# An antibody Fv against a transposase helix-turn-helix protein

A lone arginine stands among the glutamates of this mostly helical site. The target is a putative transposase helix-turn-helix domain-containing protein from Actinomycetes, and the binder is an antibody Fv.

Target sequence: MLTGRRFQVEFTDEQAGYAEQVGAACRAVWNTGLEQRREYRRRGAWMSYGPQAHELAEAKAEQAWLKDVPGHCLQQTLMDLAKACREHGTFAVR

Starting binder: VH: QVQLVQSGAEVKKPGASVKVSCKASGYTFTLYSHHWVRQAPGQGLEWMGRINLFFDFIKYAPRLQDRVTMTRDTSTSTVYMELSSLRSEDTAVYYCARSFFGSIDYWGQGTTVTVSS VL: DVVMTQSPLSLPVTLGQPASISCKSSQSLLLSDGTNLLNWFQQRPGQSPRRLIYEGSKRDSGVPDRFSGSGSGTDFTLKISRVEAEDVGVYYCMQYIQAPPTFGQGTRLEIK

Predicted structure:
């Protein structure tokens, strides 16, 4: 469970700030990954997890807002996206 | 319907700079990386750099990093490449291209840059 | 840098006959999910490159089925089952597993 959602455990100010950063990064990765998959589908091409995760790793090395976010959280976001698109169809995923 | 339309041919003297534009249309500009790739006469393809608009970073070929600058204007869906301190070996066709997860899938028409005395 | 080596560099082919182009990389292009990060491009005389194959073996939209890509890891092949006159041009492989992306030297296909 990402810590950006309502959470019953009290956080220090530093913990709350980091939780917001992680949540925002995962939402951005999900939303943009989904738009990328939709675009691939519209042109008759197939997008898979591997290429998305590879480009995310490059971006993580270059961007401060991604750099300190645990890589496994961002990778899990893309894996969950791939599962959702497989199970529901890319255009049905939100 | 995807179009990458580049600026016209340029003739430059050694030591000058050149700035080539590439206007994108027919797709969501900010979802793609845009590359510059050049091809000297009778030669193969040489990658110059990439601007990733989604993650907002730029990566240059190490060989050219001191002389190349890439910029963008999202309001006009245009990417730019500027190469400074031109030499005769910079004579080439300069292509912009877009990529989707590293895979280049569409190329502009090319811009011929000739560097001569 | 990942070095991409094509062979042959010049490929004269009789119209209607098959053609085969090899591309070898100095490092594996294979991701853990089984995807190979390799493109094949065709550049017809006087034109920009056009993507034929992505991920080592997947044909791009509008590419005739006489074109096929195969191979994995470090060894890749582009095949044309029956060469047609419009297939004249230079063919490039490109890796995109790491920056800088790098191209093979090109294979010039000509009708004999």
């Amino acid at each position: 469970m990402l810590t950006g959602r309502r959470f019953q455990v009290e956080f220090t100010d530093e913990q709350a700030g980091y939780a917001e950063q992680v949540g925002a990064a995962c939402r951005a990765v999900w939303n943009t990954g989904l738009e990328q998959r939709r675009e691939y589908r519209r042109r008759g091409a197939w997008m898979s997890y591997g290429p998305q995760a590879h480009e995310l790793a490059e971006a993580k090395a270059e961007q401060a807002w991604l750099k300190d976010v645990p890589g496994h959280c961002l990778q899990q976001t893309l894996m969950d996206l791939a599962k959702a698109c497989r199970e529901h169809g890319t255009f049905a995923v939100r | 319907q995807v179009q990458l339309v580049q600026s016209g041919a340029e003739v430059k003297k050694p030591g000058a700079s050149v700035k080539v534009s590439c206007k994108a249309s027919g797709y969501t500009f900010t979802l793609y990386s845009h590359h510059w790739v050049r091809q000297a006469p009778g030669q193969g393809l040489e990658w110059m750099g990439r601007i990733n608009l989604f993650f907002d970073f730029i990566k240059y070929a190490p060989r050219l990093q001191d002389r190349v600058t890439m910029t963008r204007d999202t309001s006009t869906s245009t990417v730019y490449m500027e190469l400074s301190s031109l030499r005769s070996e910079d004579t080439a066709v300069y292509y912009c291209a877009r990529s989707f997860f590293g895979s280049i899938d569409y190329w502009g028409q090319g811009t011929t840059v000739t560097v001569s005395s | 840098d990942v070095v991409m080596t094509q062979s042959p560099l010049s490929l004269p082919v009789t119209l209607g006959q098959p053609a085969s182009i090899s591309c070898k990389s100095s490092q594996s292009l294979l991701l853990s999910d089984g995807t190979n990060l390799l493109n094949w491009f065709q550049q017809r005389p006087g034109q920009s490159p056009r993507r034929l194959i992505y991920e080592g073996s997947k044909r791009d939209s509008g590419v005739p089925d006489r074109f096929s890509g195969s191979g994995s890891g470090t060894d890749f092949t582009l095949k044309i089952s029956r060469v047609e006159a419009e297939d004249v041009g230079v063919y490039y492989c490109m890796q995109y597993i790491q920056a800088p992306p790098t191209f093979g030297q090109g294979t010039r296909l000509e009708i004999k």

All structures and effects on binding here are computed predictions, not measurements. Numbering runs sequentially along each chain, without an antibody numbering scheme. Each mutant is compared with the baseline, the best design so far, and only improvements are carried forward.

## The CDR-H2 loop and the light-chain edge

Heavy-chain Phe57Asn + light-chain Tyr54Met: keep or toss? Toss; predicted binding worsens. In the baseline, heavy-chain Phe57 in CDR-H2 lies against target Ala59, Glu62 and Gln63, while light-chain Tyr54 in the framework hydrogen-bonds to the backbone of target Trp46. The mutant cannot be placed reliably on the target, so its contacts are unknown, and neither replacement can be blamed alone.

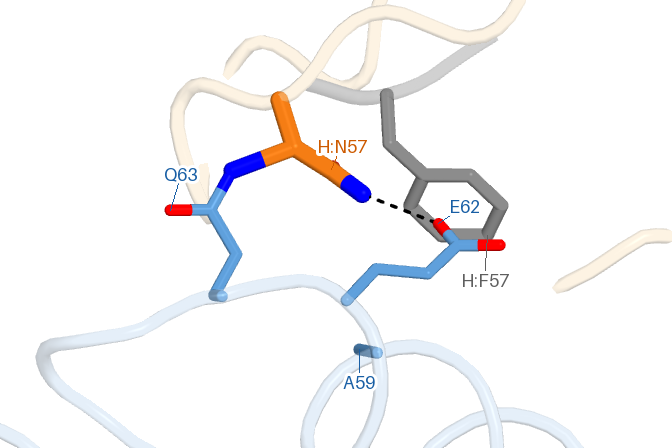
Heavy-chain Phe57Asn, with the old side chain in gray, the new one in orange, and target Ala59, Glu62 and Gln63 in blue. Only one of the repeated predictions is pictured each time, with dashes for its possible hydrogen bonds; some don't hold up in repeat predictions, and the text doesn't count them.

What happens to binding when the binder carries heavy-chain Phe55Ser? It is predicted to stay level. The CDR-H2 phenylalanine rests on target Leu56, Ala59 and Leu66, whereas serine meets only target Gln63. Elsewhere, heavy-chain Arg50 and Arg98 gain salt bridges to target Glu62 and Glu39, respectively, which may offset the lost packing and hydrogen bonds.

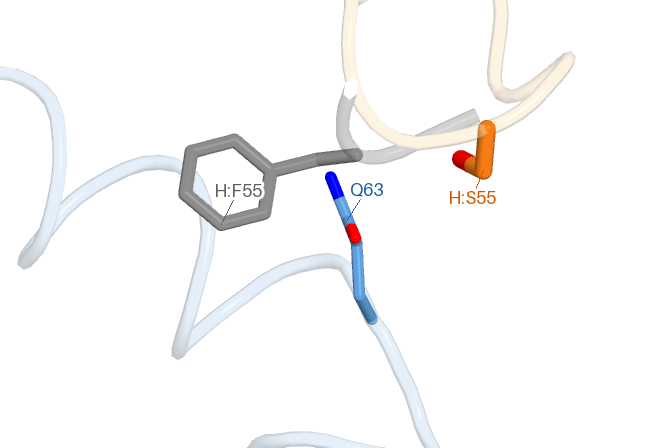
Heavy-chain Phe55Ser beside target Gln63, with the old binder laid onto the new pose.

Does heavy-chain Phe57His strengthen or weaken the complex? It weakens it, by prediction. Histidine keeps a flat ring, but a smaller, more polar one, and no dependable binding arrangement emerges. As with asparagine, a reasonable inference is that the surface of target Ala59, Glu62 and Gln63 prefers a broad nonpolar cover.

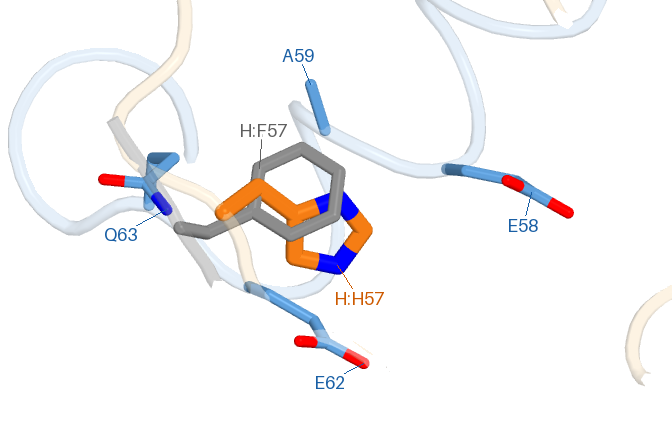
Heavy-chain Phe57His near target Glu58, Ala59, Glu62 and Gln63.

Is heavy-chain Arg50Asn + Phe54Met one to keep or toss? Either; computed binding is essentially unaffected, so the baseline stands. Within CDR-H2, asparagine gives up the arginine's salt bridge to target Glu58 and finds no lasting partner. Methionine retains the ring's contact with target Thr32 and also reaches Gln36. The effects could both be small, or they could cancel.

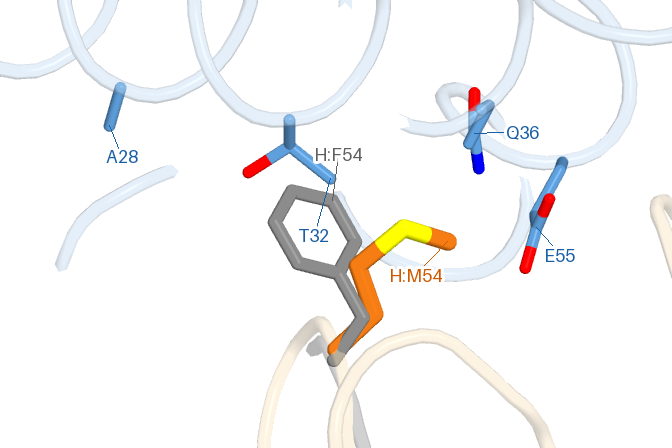
Heavy-chain Phe54Met with target Ala28, Thr32, Gln36 and Glu55.

How does binding respond to light-chain Leu31Glu? It is expected to hold steady. This CDR-L1 leucine covers target Gly50, Pro51 and His54, and glutamate keeps only the Gly50 contact. New interactions elsewhere, including a hydrogen bond from light-chain Glu55 to target Ser48, may make up for the reduced nonpolar cover.

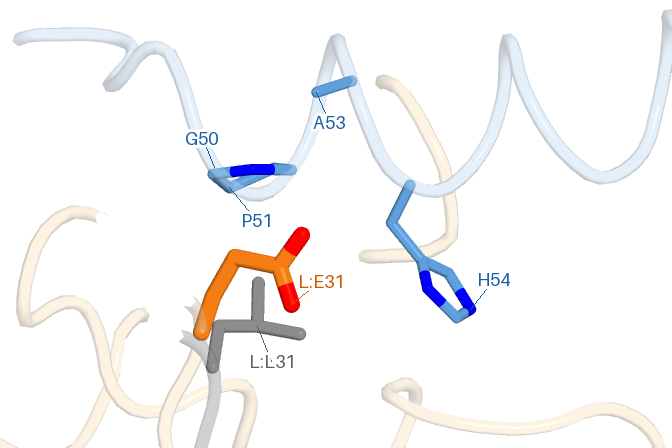
Light-chain Leu31Glu beside target Gly50, Pro51, Ala53 and His54.

Does heavy-chain Phe57Asn + light-chain Leu37Tyr make the complex stronger or weaker? Weaker, as modelled. Light-chain Leu37 in CDR-L1 ordinarily touches target His54, but this mutant's position is too uncertain to assign contacts. Although the pair cannot be separated, every mutant lacking heavy-chain Phe57 shares this problem, suggesting that the ring helps seat the binder.

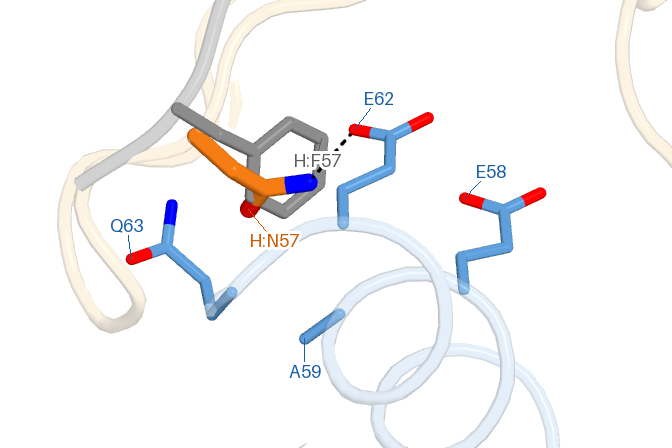
Heavy-chain Phe57Asn with target Glu58, Ala59, Glu62 and Gln63.

Heavy-chain Arg50Ser: keep or toss? Either; predicted binding is about the same, and the baseline stays. The short serine loses the salt bridge to target Glu58, while heavy-chain Arg98 gains one to target Glu39. The original bridge appears dispensable, perhaps because pairing charges barely repays the cost of taking them out of water.

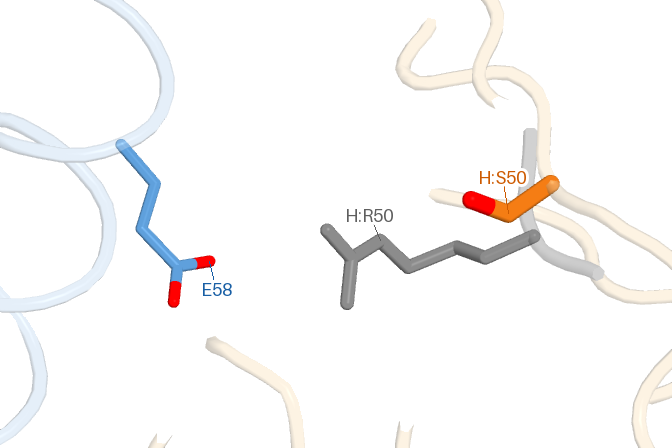
Heavy-chain Arg50Ser and target Glu58.

What happens to binding with heavy-chain Phe55Tyr? It is predicted to improve, and this mutant becomes the baseline. Tyrosine preserves the contacts with target Leu56, Ala59 and Leu66 and the backbone hydrogen bond to Gln63, and it also reaches target Trp65. The hydroxyl lengthens the side chain and adds a polar tip, plausibly fitting this patch more fully.

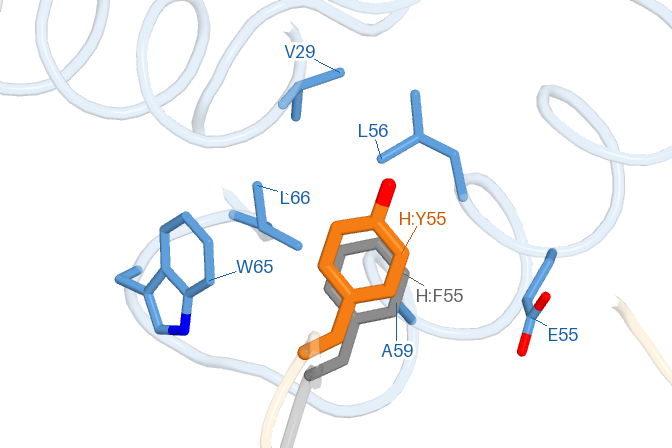
Heavy-chain Phe55Tyr among target Val29, Glu55, Leu56, Ala59, Trp65 and Leu66.

## Around the helix bearing target Gln36 and Glu39

Does heavy-chain Tyr32Phe strengthen or weaken the complex? Neither, according to the prediction. Removing this CDR-H1 hydroxyl removes a hydrogen bond to target Glu39, but the ring still leans on that residue. Either the bond contributes little here, or new contacts, such as heavy-chain Tyr106 against target Arg43, compensate.

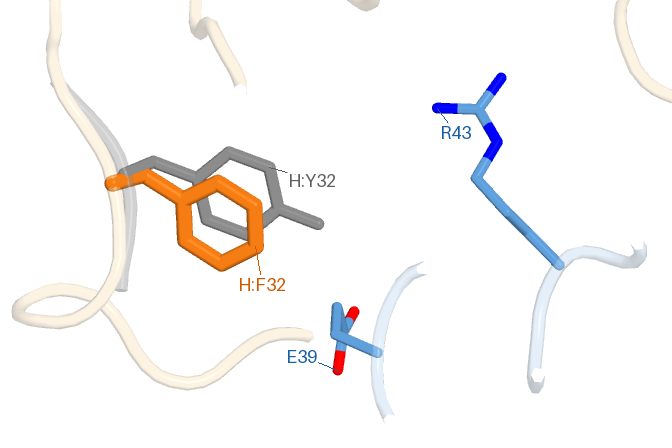
Heavy-chain Tyr32Phe beside target Glu39 and Arg43.

Should heavy-chain Arg50Leu + Phe100Leu be kept or tossed? Kept; computed binding improves, and both enter the baseline. Heavy-chain Leu50 abandons the bridge to target Glu58. In CDR-H3, heavy-chain Leu100 stays against target Gln36 and Tyr40 but loses the ring's contact with Met47. These losses do not explain the gain, and neither leucine is tested alone.

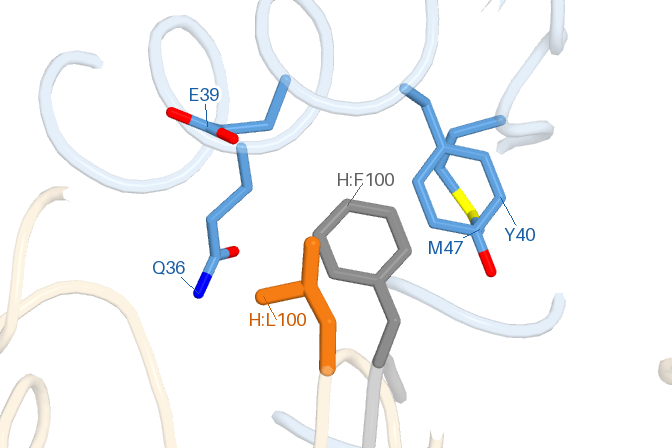
Heavy-chain Phe100Leu with target Gln36, Glu39, Tyr40 and Met47.

What does heavy-chain Phe101Arg do to binding? Predicted binding deteriorates sharply. The CDR-H3 phenylalanine nestles among target Gln36, Tyr40, Met47 and Gln52, with a backbone hydrogen bond to Glu55. Arginine touches only target Met47 and Pro51. Despite the nearby glutamates it forms no salt bridge, so it probably brings an unpaired charge into a spot suited to nonpolar packing.

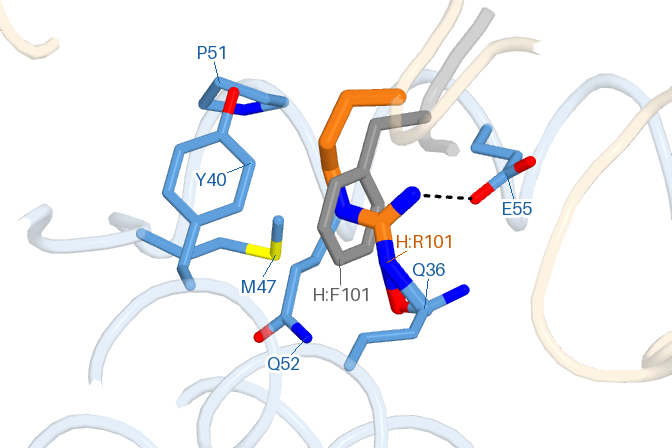
Heavy-chain Phe101Arg among target Gln36, Tyr40, Met47, Pro51, Gln52 and Glu55.

Is the complex stronger or weaker with heavy-chain Leu31Gly? It is modelled as weaker. In this baseline, the CDR-H1 leucine lies along target Glu35 and Glu39 and makes a backbone hydrogen bond to Gln36. Glycine merely grazes target Thr32 and Gln36. Losing the side chain likely costs packing against the glutamates' carbon stems, and it may also loosen the loop.

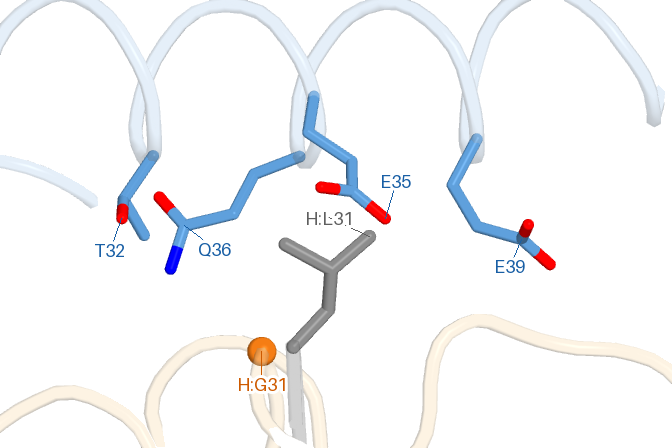
Heavy-chain Leu31Gly near target Thr32, Glu35, Gln36 and Glu39.

Heavy-chain Tyr32Phe + light-chain Leu37Tyr: keep or toss? Toss; binding is expected to worsen. The hydrogen bond to target Glu39 disappears again. Light-chain Tyr37 adds target Pro51 to its His54 contact, but light-chain Leu31 loses its hold on target Gly50 and Pro51. Crowding by tyrosine is a plausible cause, since heavy-chain Tyr32Phe alone is neutral, though on an earlier baseline.

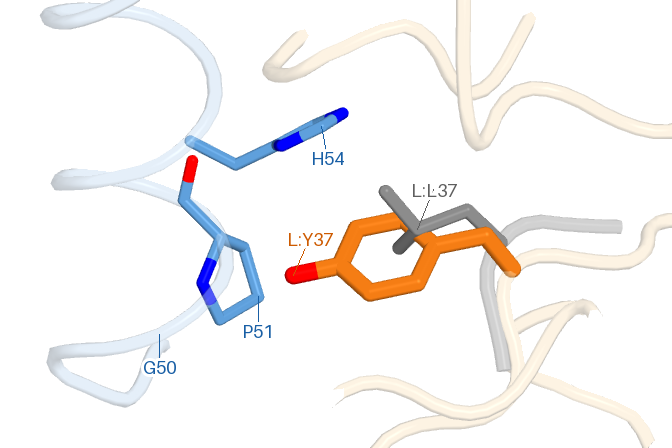
Light-chain Leu37Tyr beside target Gly50, Pro51 and His54.

What happens to binding when the binder carries heavy-chain Leu31Tyr? It is predicted to deteriorate. Tyrosine meets target Thr32 and Glu35 but gives up the contact with Glu39 and the backbone bond to Gln36. Heavy-chain Tyr32 also loses its bond to target Glu39, and heavy-chain Tyr55 its packing against target Trp65. Together with the glycine result, this suggests that a medium-sized side chain fits best.

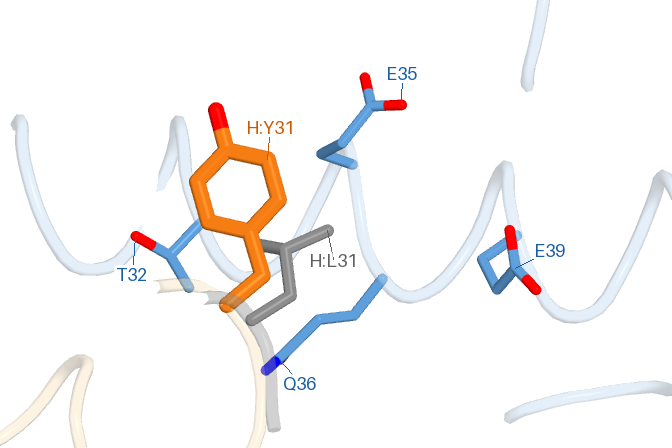
Heavy-chain Leu31Tyr with target Thr32, Glu35, Gln36 and Glu39.

## Around the helix bearing target His54 and Glu55

Does light-chain Ile97Leu strengthen or weaken the complex? It does neither in the model. Both CDR-L3 residues hydrogen-bond to target His54 through the backbone, an interaction that swapping similar side chains need not disturb. Leucine adds some packing against that histidine, without evident benefit.

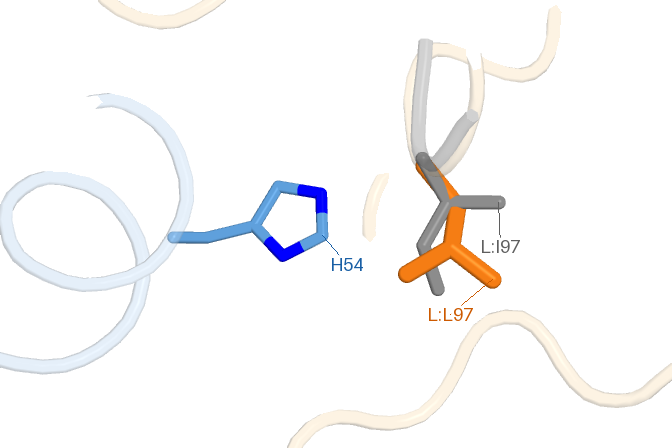
Light-chain Ile97Leu beside target His54.

Is heavy-chain Tyr55Leu one to keep or toss? Toss; predicted binding worsens greatly. Leucine still touches target Ala59 and Leu66, but it loses Leu56 and both the packing and the backbone bond to Trp65. The tyrosine's reach seems to matter. Size alone cannot be the explanation, however, because serine matches phenylalanine in the starting design, possibly by letting the binder settle differently.

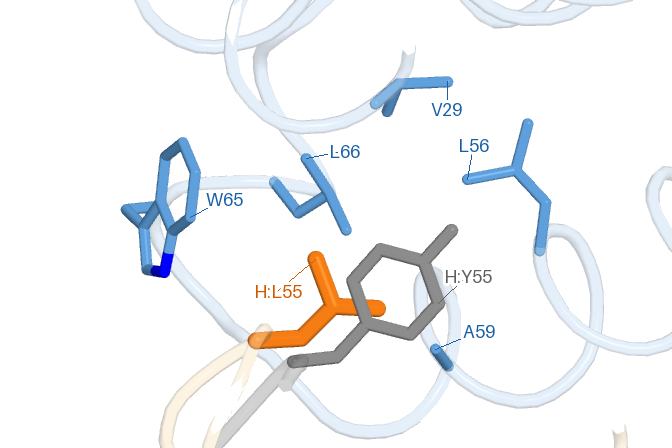
Heavy-chain Tyr55Leu among target Val29, Leu56, Ala59, Trp65 and Leu66.

How does binding respond to heavy-chain Phe101Leu + light-chain Ala99Thr? It is computed to improve, and the pair joins the baseline. Leucine keeps target Gln36, Met47 and Gln52, trading Tyr40 and the backbone bond to Glu55 for packing against Pro51 and Glu55. Unlike arginine, it keeps the position nonpolar. The CDR-L3 threonine, like the alanine before it, only brushes target Glu58. The heavy-chain contacts change more, but the credit belongs to the pair.

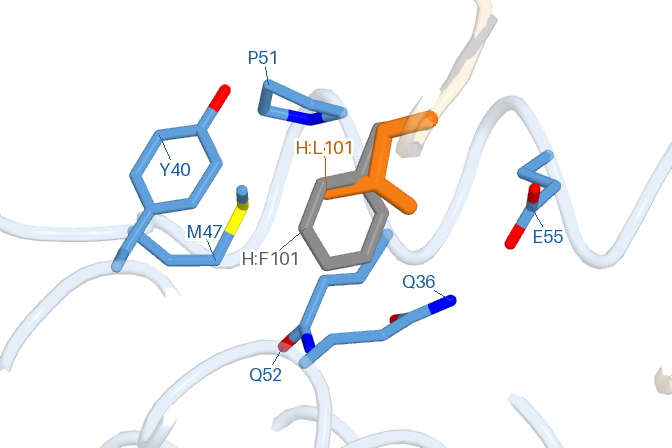
Heavy-chain Phe101Leu among target Gln36, Tyr40, Met47, Pro51, Gln52 and Glu55.

Does heavy-chain Phe54Pro strengthen or weaken the complex? It strengthens it greatly, by prediction, and is carried forward. Phenylalanine rests on target Thr32, while proline only skims Thr32 and Gln36, so direct contact does not explain the gain. Nearby, heavy-chain Asn52 gains a hydrogen bond to target Glu55, and heavy-chain Tyr55 reaches target Thr32. Proline may shape CDR-H2 to position these neighbors, which the flexible methionine tried earlier would be unlikely to do.

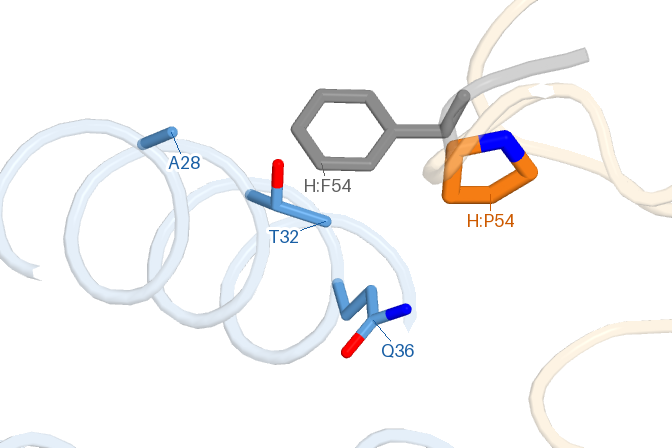
Heavy-chain Phe54Pro near target Ala28, Thr32 and Gln36.

## The whole interface

The best design carries heavy-chain Arg50Leu + Phe54Pro + Phe55Tyr + Phe100Leu + Phe101Leu and light-chain Ala99Thr. Its predicted binding is far better than that of the start, and its interface is modelled with confidence.

Final binder: VH: QVQLVQSGAEVKKPGASVKVSCKASGYTFTLYSHHWVRQAPGQGLEWMGLINLPYDFIKYAPRLQDRVTMTRDTSTSTVYMELSSLRSEDTAVYYCARSLLGSIDYWGQGTTVTVSS VL: DVVMTQSPLSLPVTLGQPASISCKSSQSLLLSDGTNLLNWFQQRPGQSPRRLIYEGSKRDSGVPDRFSGSGSGTDFTLKISRVEAEDVGVYYCMQYIQTPPTFGQGTRLEIK

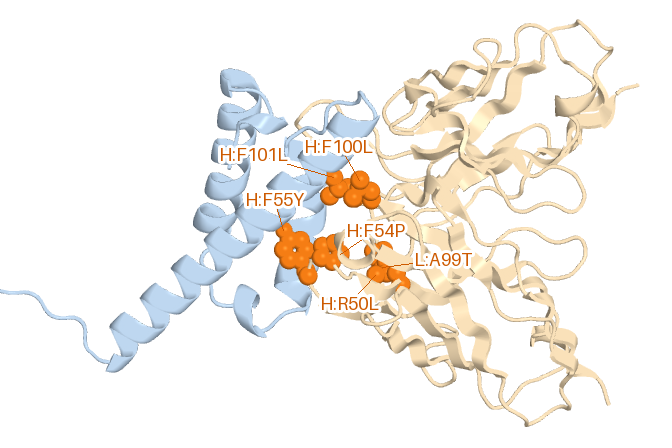
The final complex, with the target in pale blue, the binder in pale orange, and side chains that differ from the start as orange spheres.

In CDR-H2, the predictions favor heavy-chain Tyr55 against target Leu56, Trp65 and Leu66, heavy-chain Phe57 over target Ala59 and Glu62, and proline at heavy-chain position 54. They also favor medium-sized nonpolar side chains at heavy-chain positions 31, 100 and 101, facing the target helix from Glu35 to Tyr40 and its surroundings, although the CDR-H3 leucines are tested only alongside other replacements. Light-chain Leu31 and Leu37 cover the edge around target His54.

Heavy-chain Lys59 and Asp105 keep salt bridges to target Glu62 and Arg43, but their value is untested, and the bridge to target Glu58 appears optional. The predictions argue against polar replacements at heavy-chain position 57, leucine at 55, arginine at 101, and glycine or tyrosine at 31, and less directly against tyrosine at light-chain position 37. For all the glutamates on this site, they chiefly favor well-fitted, uncharged side chains.